# Editing a nanobody against a STAS/SEC14 domain-containing protein

The target was a STAS/SEC14 domain-containing protein from Flavobacteriaceae.

Target sequence, possibly a single domain: MTSHLNRKLIKRYQLSVGVVYIYENYAISEINEGIALSYENAKELLELGKAHYGKHTPFVFISNRKNSYSFNPTSHFKTIPVFPNLKGFAVVVYDSMNKEIAEMEQSFVNKPVNIFDNLDEAIIWVEKLIVSD

Starting nanobody, numbered sequentially along the chain: EVQLVESGGGLVQPGRSLTLSCAASGFTVSNFVVGWYRQAPGKQRELVAAIYKSAIFYADSVKGRFTISRDNAKNSIYLQMNSLRPEDTALYYCARLPLKIRPDIPAVWGQGTQVTVSS

Folding the sequences together gives this model.
Amino acid sequence: MTSHLNRKLIKRYQLSVGVVYIYENYAISEINEGIALSYENAKELLELGKAHYGKHTPFVFISNRKNSYSFNPTSHFKTIPVFPNLKGFAVVVYDSMNKEIAEMEQSFVNKPVNIFDNLDEAIIWVEKLIVSD
Amino acid sequence: EVQLVESGGGLVQPGRSLTLSCAASGFTVSNFVVGWYRQAPGKQRELVAAIYKSAIFYADSVKGRFTISRDNAKNSIYLQMNSLRPEDTALYYCARLPLKIRPDIPAVWGQGTQVTVSS
């Protein structure tokens, strides 16, 4: 019997920095154009992760980078320890500059990290991480 | 053999400028994430700036004052440090960070060059 990833949306949240979509074992963020994302203004996002996944429910975080925004890659040092249950980090990019930024970001993350050019492929990868365990 | 050799550290007065250089051998700097870290006494090593292809990152504490650059012909990276402050005092390291697509290639660190900002 093959297990399947539950792909039904649980809830959509409108935050000050963007939108977050919550699923059983993955979350998708879409940050607003022009945001300078930091640990401080991402606290709402962290609290949603705690509320829905706690410390034990395995999940993957998907950053769907439809918009241009800046991100400090050293923020991973503060956020990753909050979630021992984070199985991976997916980045979906739509241009070469954001791809290069995401490639550099991989050097700062000690969890599985992959870069995709569409959301569907990222979700397929989530299934491999969550179901294959 | 892979090496990173830093130079250009020294004692400078607050508000002055300093340029650090890092000469790389045994690999091509433009193919990796390379950058500068610093470690002040009693503190953990922190990323200052990094460069990869067209992407550049700066720590918030140095943004607007420090500039990282790469010279592919000399296989070197540089850190131009302007408007230096006493809190910039640290041992500065040049580093090559691992890439996900080449997980078999480890991080490489230089020996470090001391920067001291004091009146």

All structures and binding changes described here were predicted by computer, and none was measured in the lab.

## The surface around target Met104

Step 1 applied p.Ala50Phe+p.Pro98Tyr to the starting design, the initial reference, and the complex was predicted to be less stable. Binder Ala50, in CDR2, had only grazed target Met104, while Pro98, in CDR3, had made a backbone hydrogen bond to target Ser107. The variant could not be placed reliably on the target. Crowding at position 50 or loss of proline's rigidity might have been responsible, and both edits were dropped.

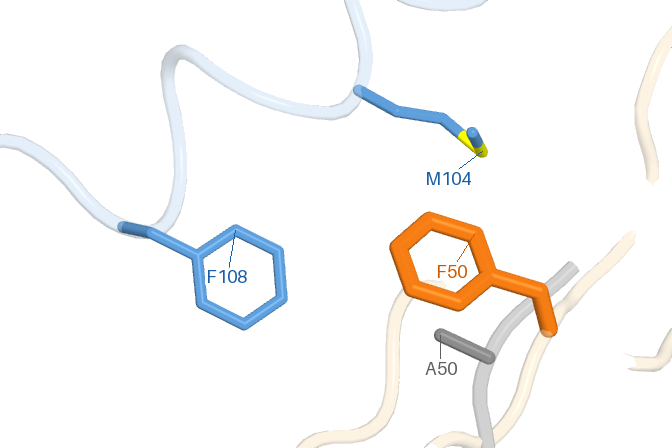
The p.Ala50Phe edit, with the old side chain in gray, the new one in orange, and target Met104 and Phe108 in blue. Throughout, dashed lines are the polar contacts of just the one model drawn; a bond that most other predictions lack is treated as absent in the text.

Once p.Lys53Tyr+p.Phe57Leu was introduced in step 2, binding was expected to fall far below that of the reference. Binder Lys53 had rested against target Glu100 and formed a salt bridge with Glu103, while binder Phe57 had covered target Asn72 and Pro73. No dependable binding geometry emerged. Losing either the positive charge or the broad aromatic ring could have mattered, and the reference stayed unchanged.

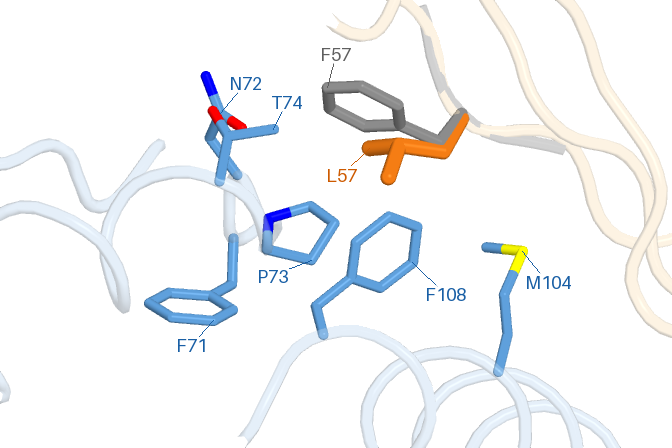
The p.Phe57Leu edit, overlaid on the earlier pose near target Asn72, Pro73 and Thr74.

For this binder, p.Val33Ile in step 3 hindered predicted binding. Val33, in CDR1, had leaned against target Met104, but the variant's contacts were uncertain. Isoleucine keeps valine's branched, hydrophobic character and adds just one carbon, so the result suggested little spare room here. Valine was retained.

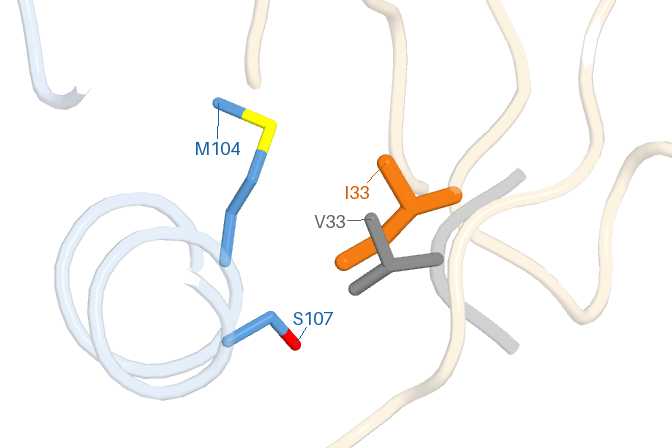
The p.Val33Ile edit beside target Met104 and Ser107.

When p.Tyr52Leu+p.Lys53Asn was made in step 4, modelled binding was poorer. In CDR2, Tyr52 had lain across target Glu103 and Met104, next to the salt bridge made by binder Lys53. The variant had no trustworthy pose. Smaller, neutral side chains probably covered this acidic stretch of helix less well, although neither edit could be blamed alone. Neither was kept.

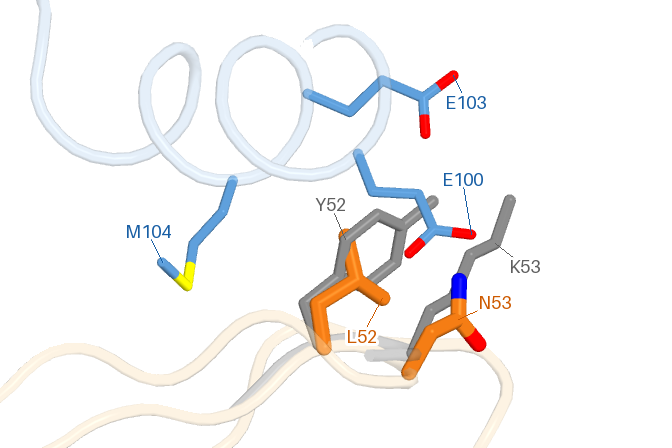
The p.Tyr52Leu+p.Lys53Asn edits, overlaid on the earlier pose with target Glu100, Glu103 and Met104.

I read step 5, p.Ala50Gly, as a predicted loss for binding. The edit removed the methyl group from a binder residue that had lightly touched target Met104, and the arrangement of the complex became unclear. So faint a contact hardly explained the loss, but glycine may have loosened the backbone supporting CDR2. Alanine stayed.

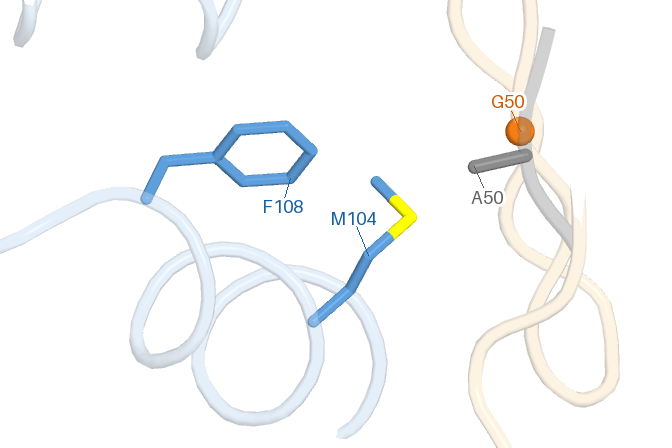
The p.Ala50Gly edit near target Met104 and Phe108.

Following p.Tyr52Ala+p.Phe57Tyr in step 6, the complex was predicted to be far less stable. Alanine removed the binder ring that had covered target Glu103 and Met104, while tyrosine added a hydroxyl to the ring facing target Asn72 and Pro73. Without a reliable pose, lost packing and a poorly accommodated polar group were both plausible causes. The starting design remained the reference.

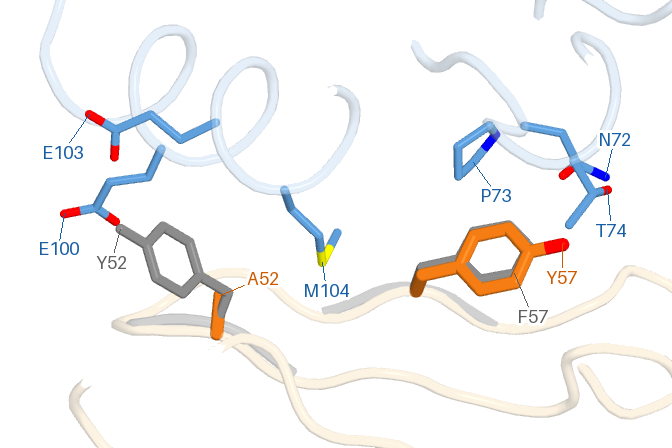
The p.Tyr52Ala+p.Phe57Tyr edits, overlaid on the earlier pose near target Asn72, Pro73, Glu103 and Met104.

## CDR2 and its surroundings

With p.Ser54Val in step 7, binding was expected to decrease relative to the reference. Binder Ser54 had touched target Met97 and hydrogen-bonded to Glu100, with a backbone hydrogen bond to that residue as well. The variant's placement was uncertain, but valine has no hydroxyl and was presumably a poor neighbour for a carboxylate. The edit was discarded.

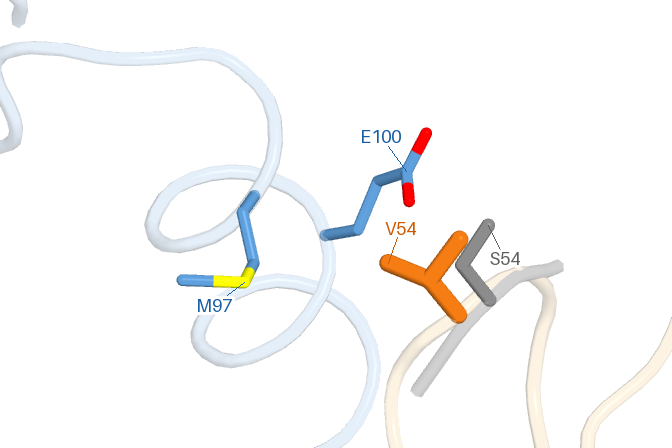
The p.Ser54Val edit beside target Met97 and Glu100.

For this binder, p.Ser54Arg in step 8 helped predicted binding. Arginine preserved serine's contact with target Met97 and the backbone hydrogen bond to Glu100. It also lay against Glu100, formed a salt bridge with it and hydrogen-bonded to target Ser96. A long side chain ending in a positive group rich in hydrogen bond donors appeared to suit this acidic patch. The variant became the reference.

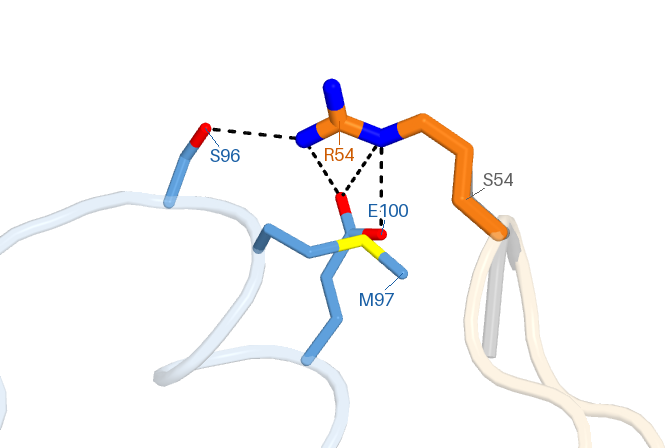
The p.Ser54Arg edit with target Ser96, Met97 and Glu100.

When p.Val34Met+p.Ile56His was made in step 9, computed binding was comparable. Position 34, in CDR1, had no persistent target contact as either valine or methionine. Position 56, in CDR2, merely brushed target Met104 before and after. Such marginal involvement probably explained the tolerance, and neither edit was carried forward.

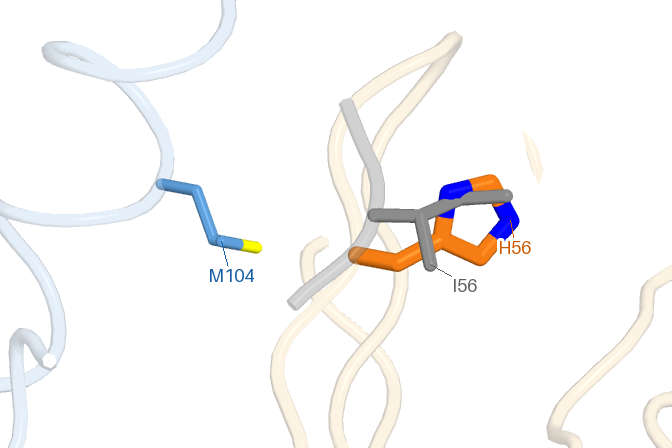
The p.Ile56His edit near target Met104.

As I saw it, p.Arg54Trp in step 10 was a large predicted loss for binding. It removed the binder side chain that had bonded to target Ser96 and Glu100, and no convincing pose remained. Tryptophan is large but rigid and uncharged. Taken with serine and valine, it suggested that this position rewarded polar partnership with Glu100 more than bulk. Arg54 stayed.

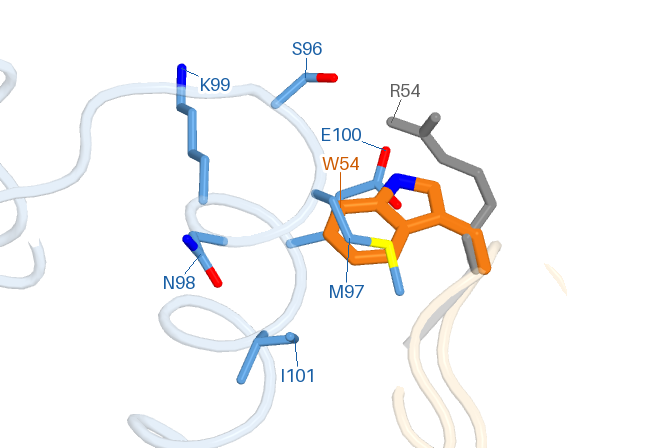
The p.Arg54Trp edit, overlaid on the earlier pose near target Ser96, Met97, Glu100 and Ile101.

## CDR3 and CDR2 along the target helix

Following p.Ile56Val+p.Leu99His in step 11, the modelled complex was about equally stable. Binder Val56 skimmed target Met104 much as isoleucine had. In CDR3, Leu99 had made glancing contact with target Glu103 and Ser107, whereas histidine found no lasting partner. Those light contacts seemed to contribute little, and the reference was unchanged.

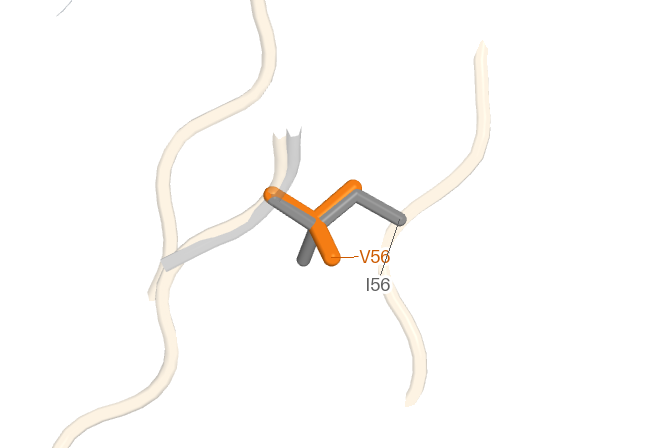
The p.Ile56Val edit, with no target residue close enough to be drawn.

Once p.Leu99Ser+p.Pro103Gly was introduced in step 12, binding was expected to increase over the reference. Binder Ser99 replaced leucine's faint contacts with a hydrogen bond to target Gln106, while binder position 103 had no steady contact as proline or glycine. Nearby, binder Lys100 exchanged its packing against Gln106 for a backbone hydrogen bond, and binder Ile101 settled against target Glu103 and Gln106.

These shifts suggested that CDR3 had adjusted its fit. The small polar serine, the flexible glycine or both could have allowed this, and the pair entered the reference alongside Arg54.

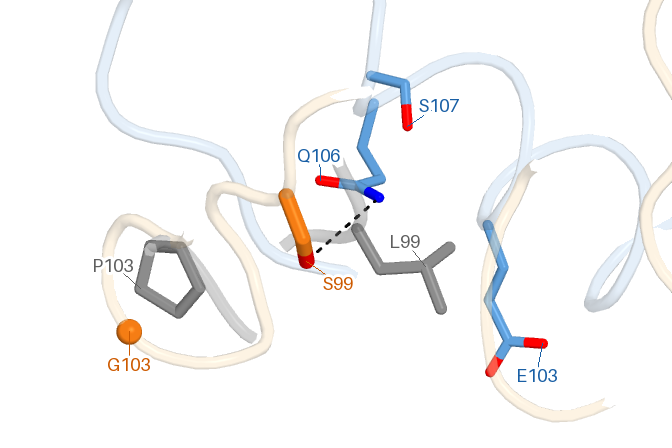
The p.Leu99Ser+p.Pro103Gly edits with target Glu103, Gln106 and Ser107.

For this binder, p.Arg54Lys+p.Lys100Tyr in step 13 greatly hindered predicted binding. Binder Arg54 had engaged target Ser96, Met97 and Glu100. Binder Lys100 had rested against target Asn110 and Val113, besides its backbone bond to Gln106. The variant could not be positioned with confidence. Lysine at 54 kept the charge but offered fewer hydrogen bond donors, and tyrosine at 100 may have fitted poorly. Their effects could not be separated, and both were dropped.

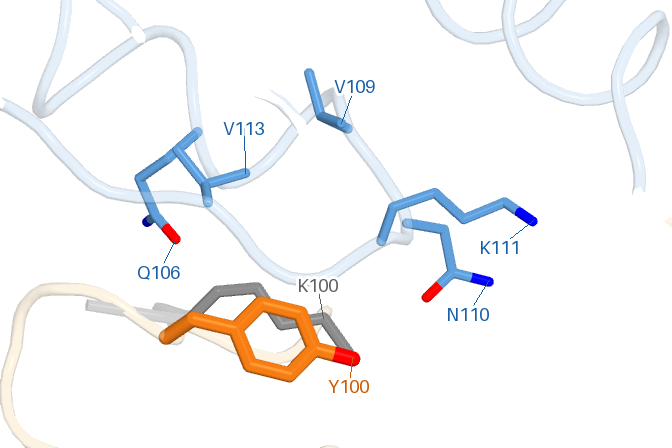
The p.Lys100Tyr edit near target Gln106, Asn110, Lys111 and Val113.

When p.Lys53Asn+p.Leu97His was made in step 14, predicted binding was poorer. Binder Asn53 still touched target Glu100, by then lysine's only clear partner. In CDR3, His97 kept leucine's packing against target Ser107 and Phe108 and added a hydrogen bond to Ser107. However, binder Pro98 lost its backbone bond to that serine, and binder Ile101 lost contact with target Val113. The new bond apparently did not offset the other changes, so the reference stood.

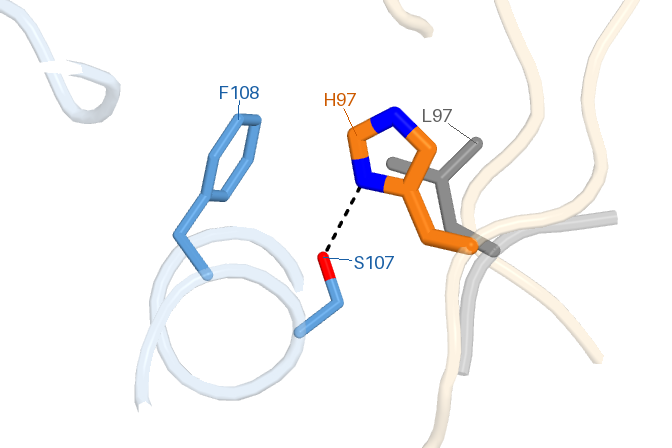
The p.Leu97His edit beside target Ser107 and Phe108.

## The CDR2 tip near target Glu100

I took p.Lys53Trp in step 15 to be a large loss for computed binding. Binder Lys53 had lain against target Glu100, and the variant gave no reliable contacts to compare. A flexible, positive side chain probably suited this acidic surface better than a bulky neutral ring, consistent with the paired edits that had replaced it. Lysine was retained.

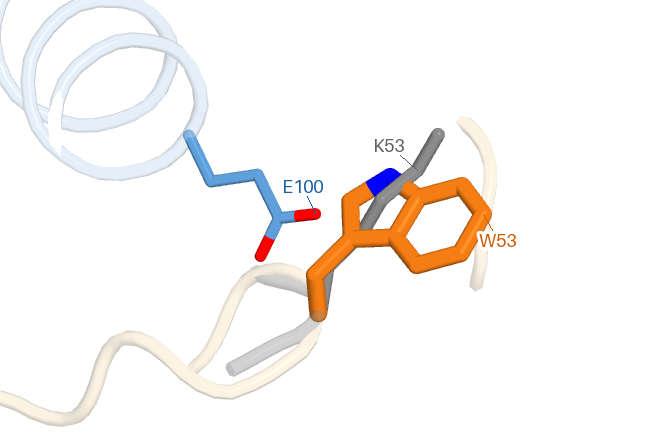
The p.Lys53Trp edit, overlaid on the earlier pose beside target Glu100.

Following p.Ala55Val in step 16, the complex was predicted to be more stable. Binder Ala55 had contacted target Ile101 and Met104, and valine kept both while also reaching Glu100. Elsewhere, binder Leu47 regained its starting contact with target Thr74, and binder Lys100 met target Lys111. Two extra methyl groups plausibly filled space against the helix's hydrophobic side chains. The edit was kept.

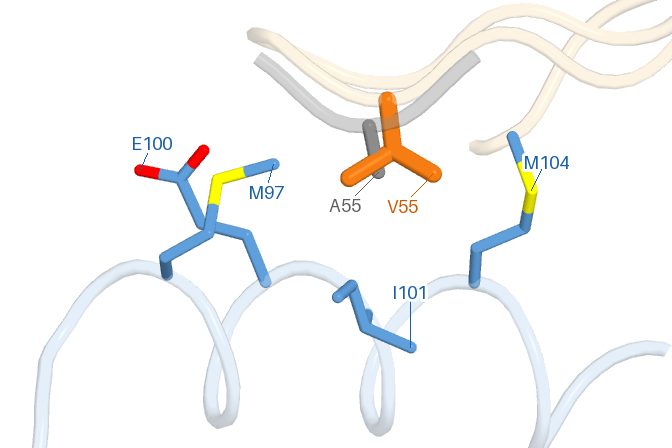
The p.Ala55Val edit with target Met97, Glu100, Ile101 and Met104.

## The whole interface

The best design carried p.Ser54Arg+p.Ala55Val+p.Leu99Ser+p.Pro103Gly. Its interface was modelled with confidence, and its predicted binding was far better than that of the start.

Final sequence: EVQLVESGGGLVQPGRSLTLSCAASGFTVSNFVVGWYRQAPGKQRELVAAIYKRVIFYADSVKGRFTISRDNAKNSIYLQMNSLRPEDTALYYCARLPSKIRGDIPAVWGQGTQVTVSS

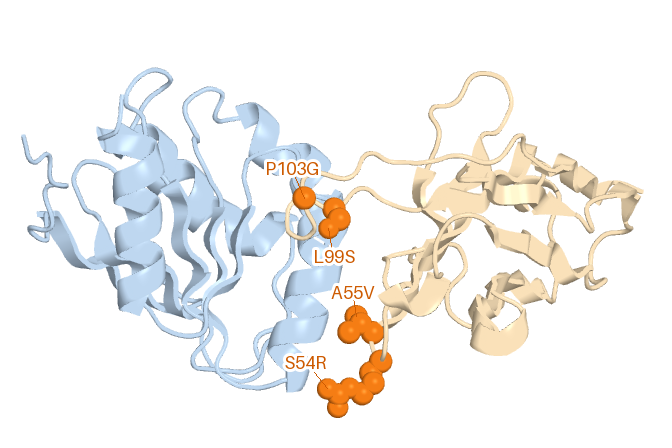
The final complex, with the target in pale blue, the binder in pale orange and side chains differing from the start as orange spheres.

The predictions favored a binder that matched both the acidic and the hydrophobic parts of the target's helical surface from Ser96 to Phe108. In CDR2, that meant arginine at 54 to pair with target Glu100, lysine at 53 beside it, and a compact hydrophobic valine at 55 against target Ile101 and Met104. Binder Tyr52 covered target Glu100, Glu103 and Met104, and binder Phe57 covered target Asn72 to Thr74, although both rings were only tested in paired edits. Binder Val33, Leu47 and Leu97 supplied further nonpolar packing around target Met104 and Phe108.

In CDR3, the predictions favored Ser99 and Gly103 together. They accompanied a loop in which Pro98 and Lys100 made backbone hydrogen bonds to target Ser107 and Gln106, respectively, while binder Ile101 reached target Val113 and Ile115.

The predictions argued against tryptophan at binder position 53 or 54, valine at 54, isoleucine at 33 and glycine at 50, while positions 34 and 56 made little difference in the pairs tried. Overall, they favored positive charge beside the target's glutamates, closely sized hydrophobic groups around its Met104, and a CDR3 that kept its backbone hydrogen bonds.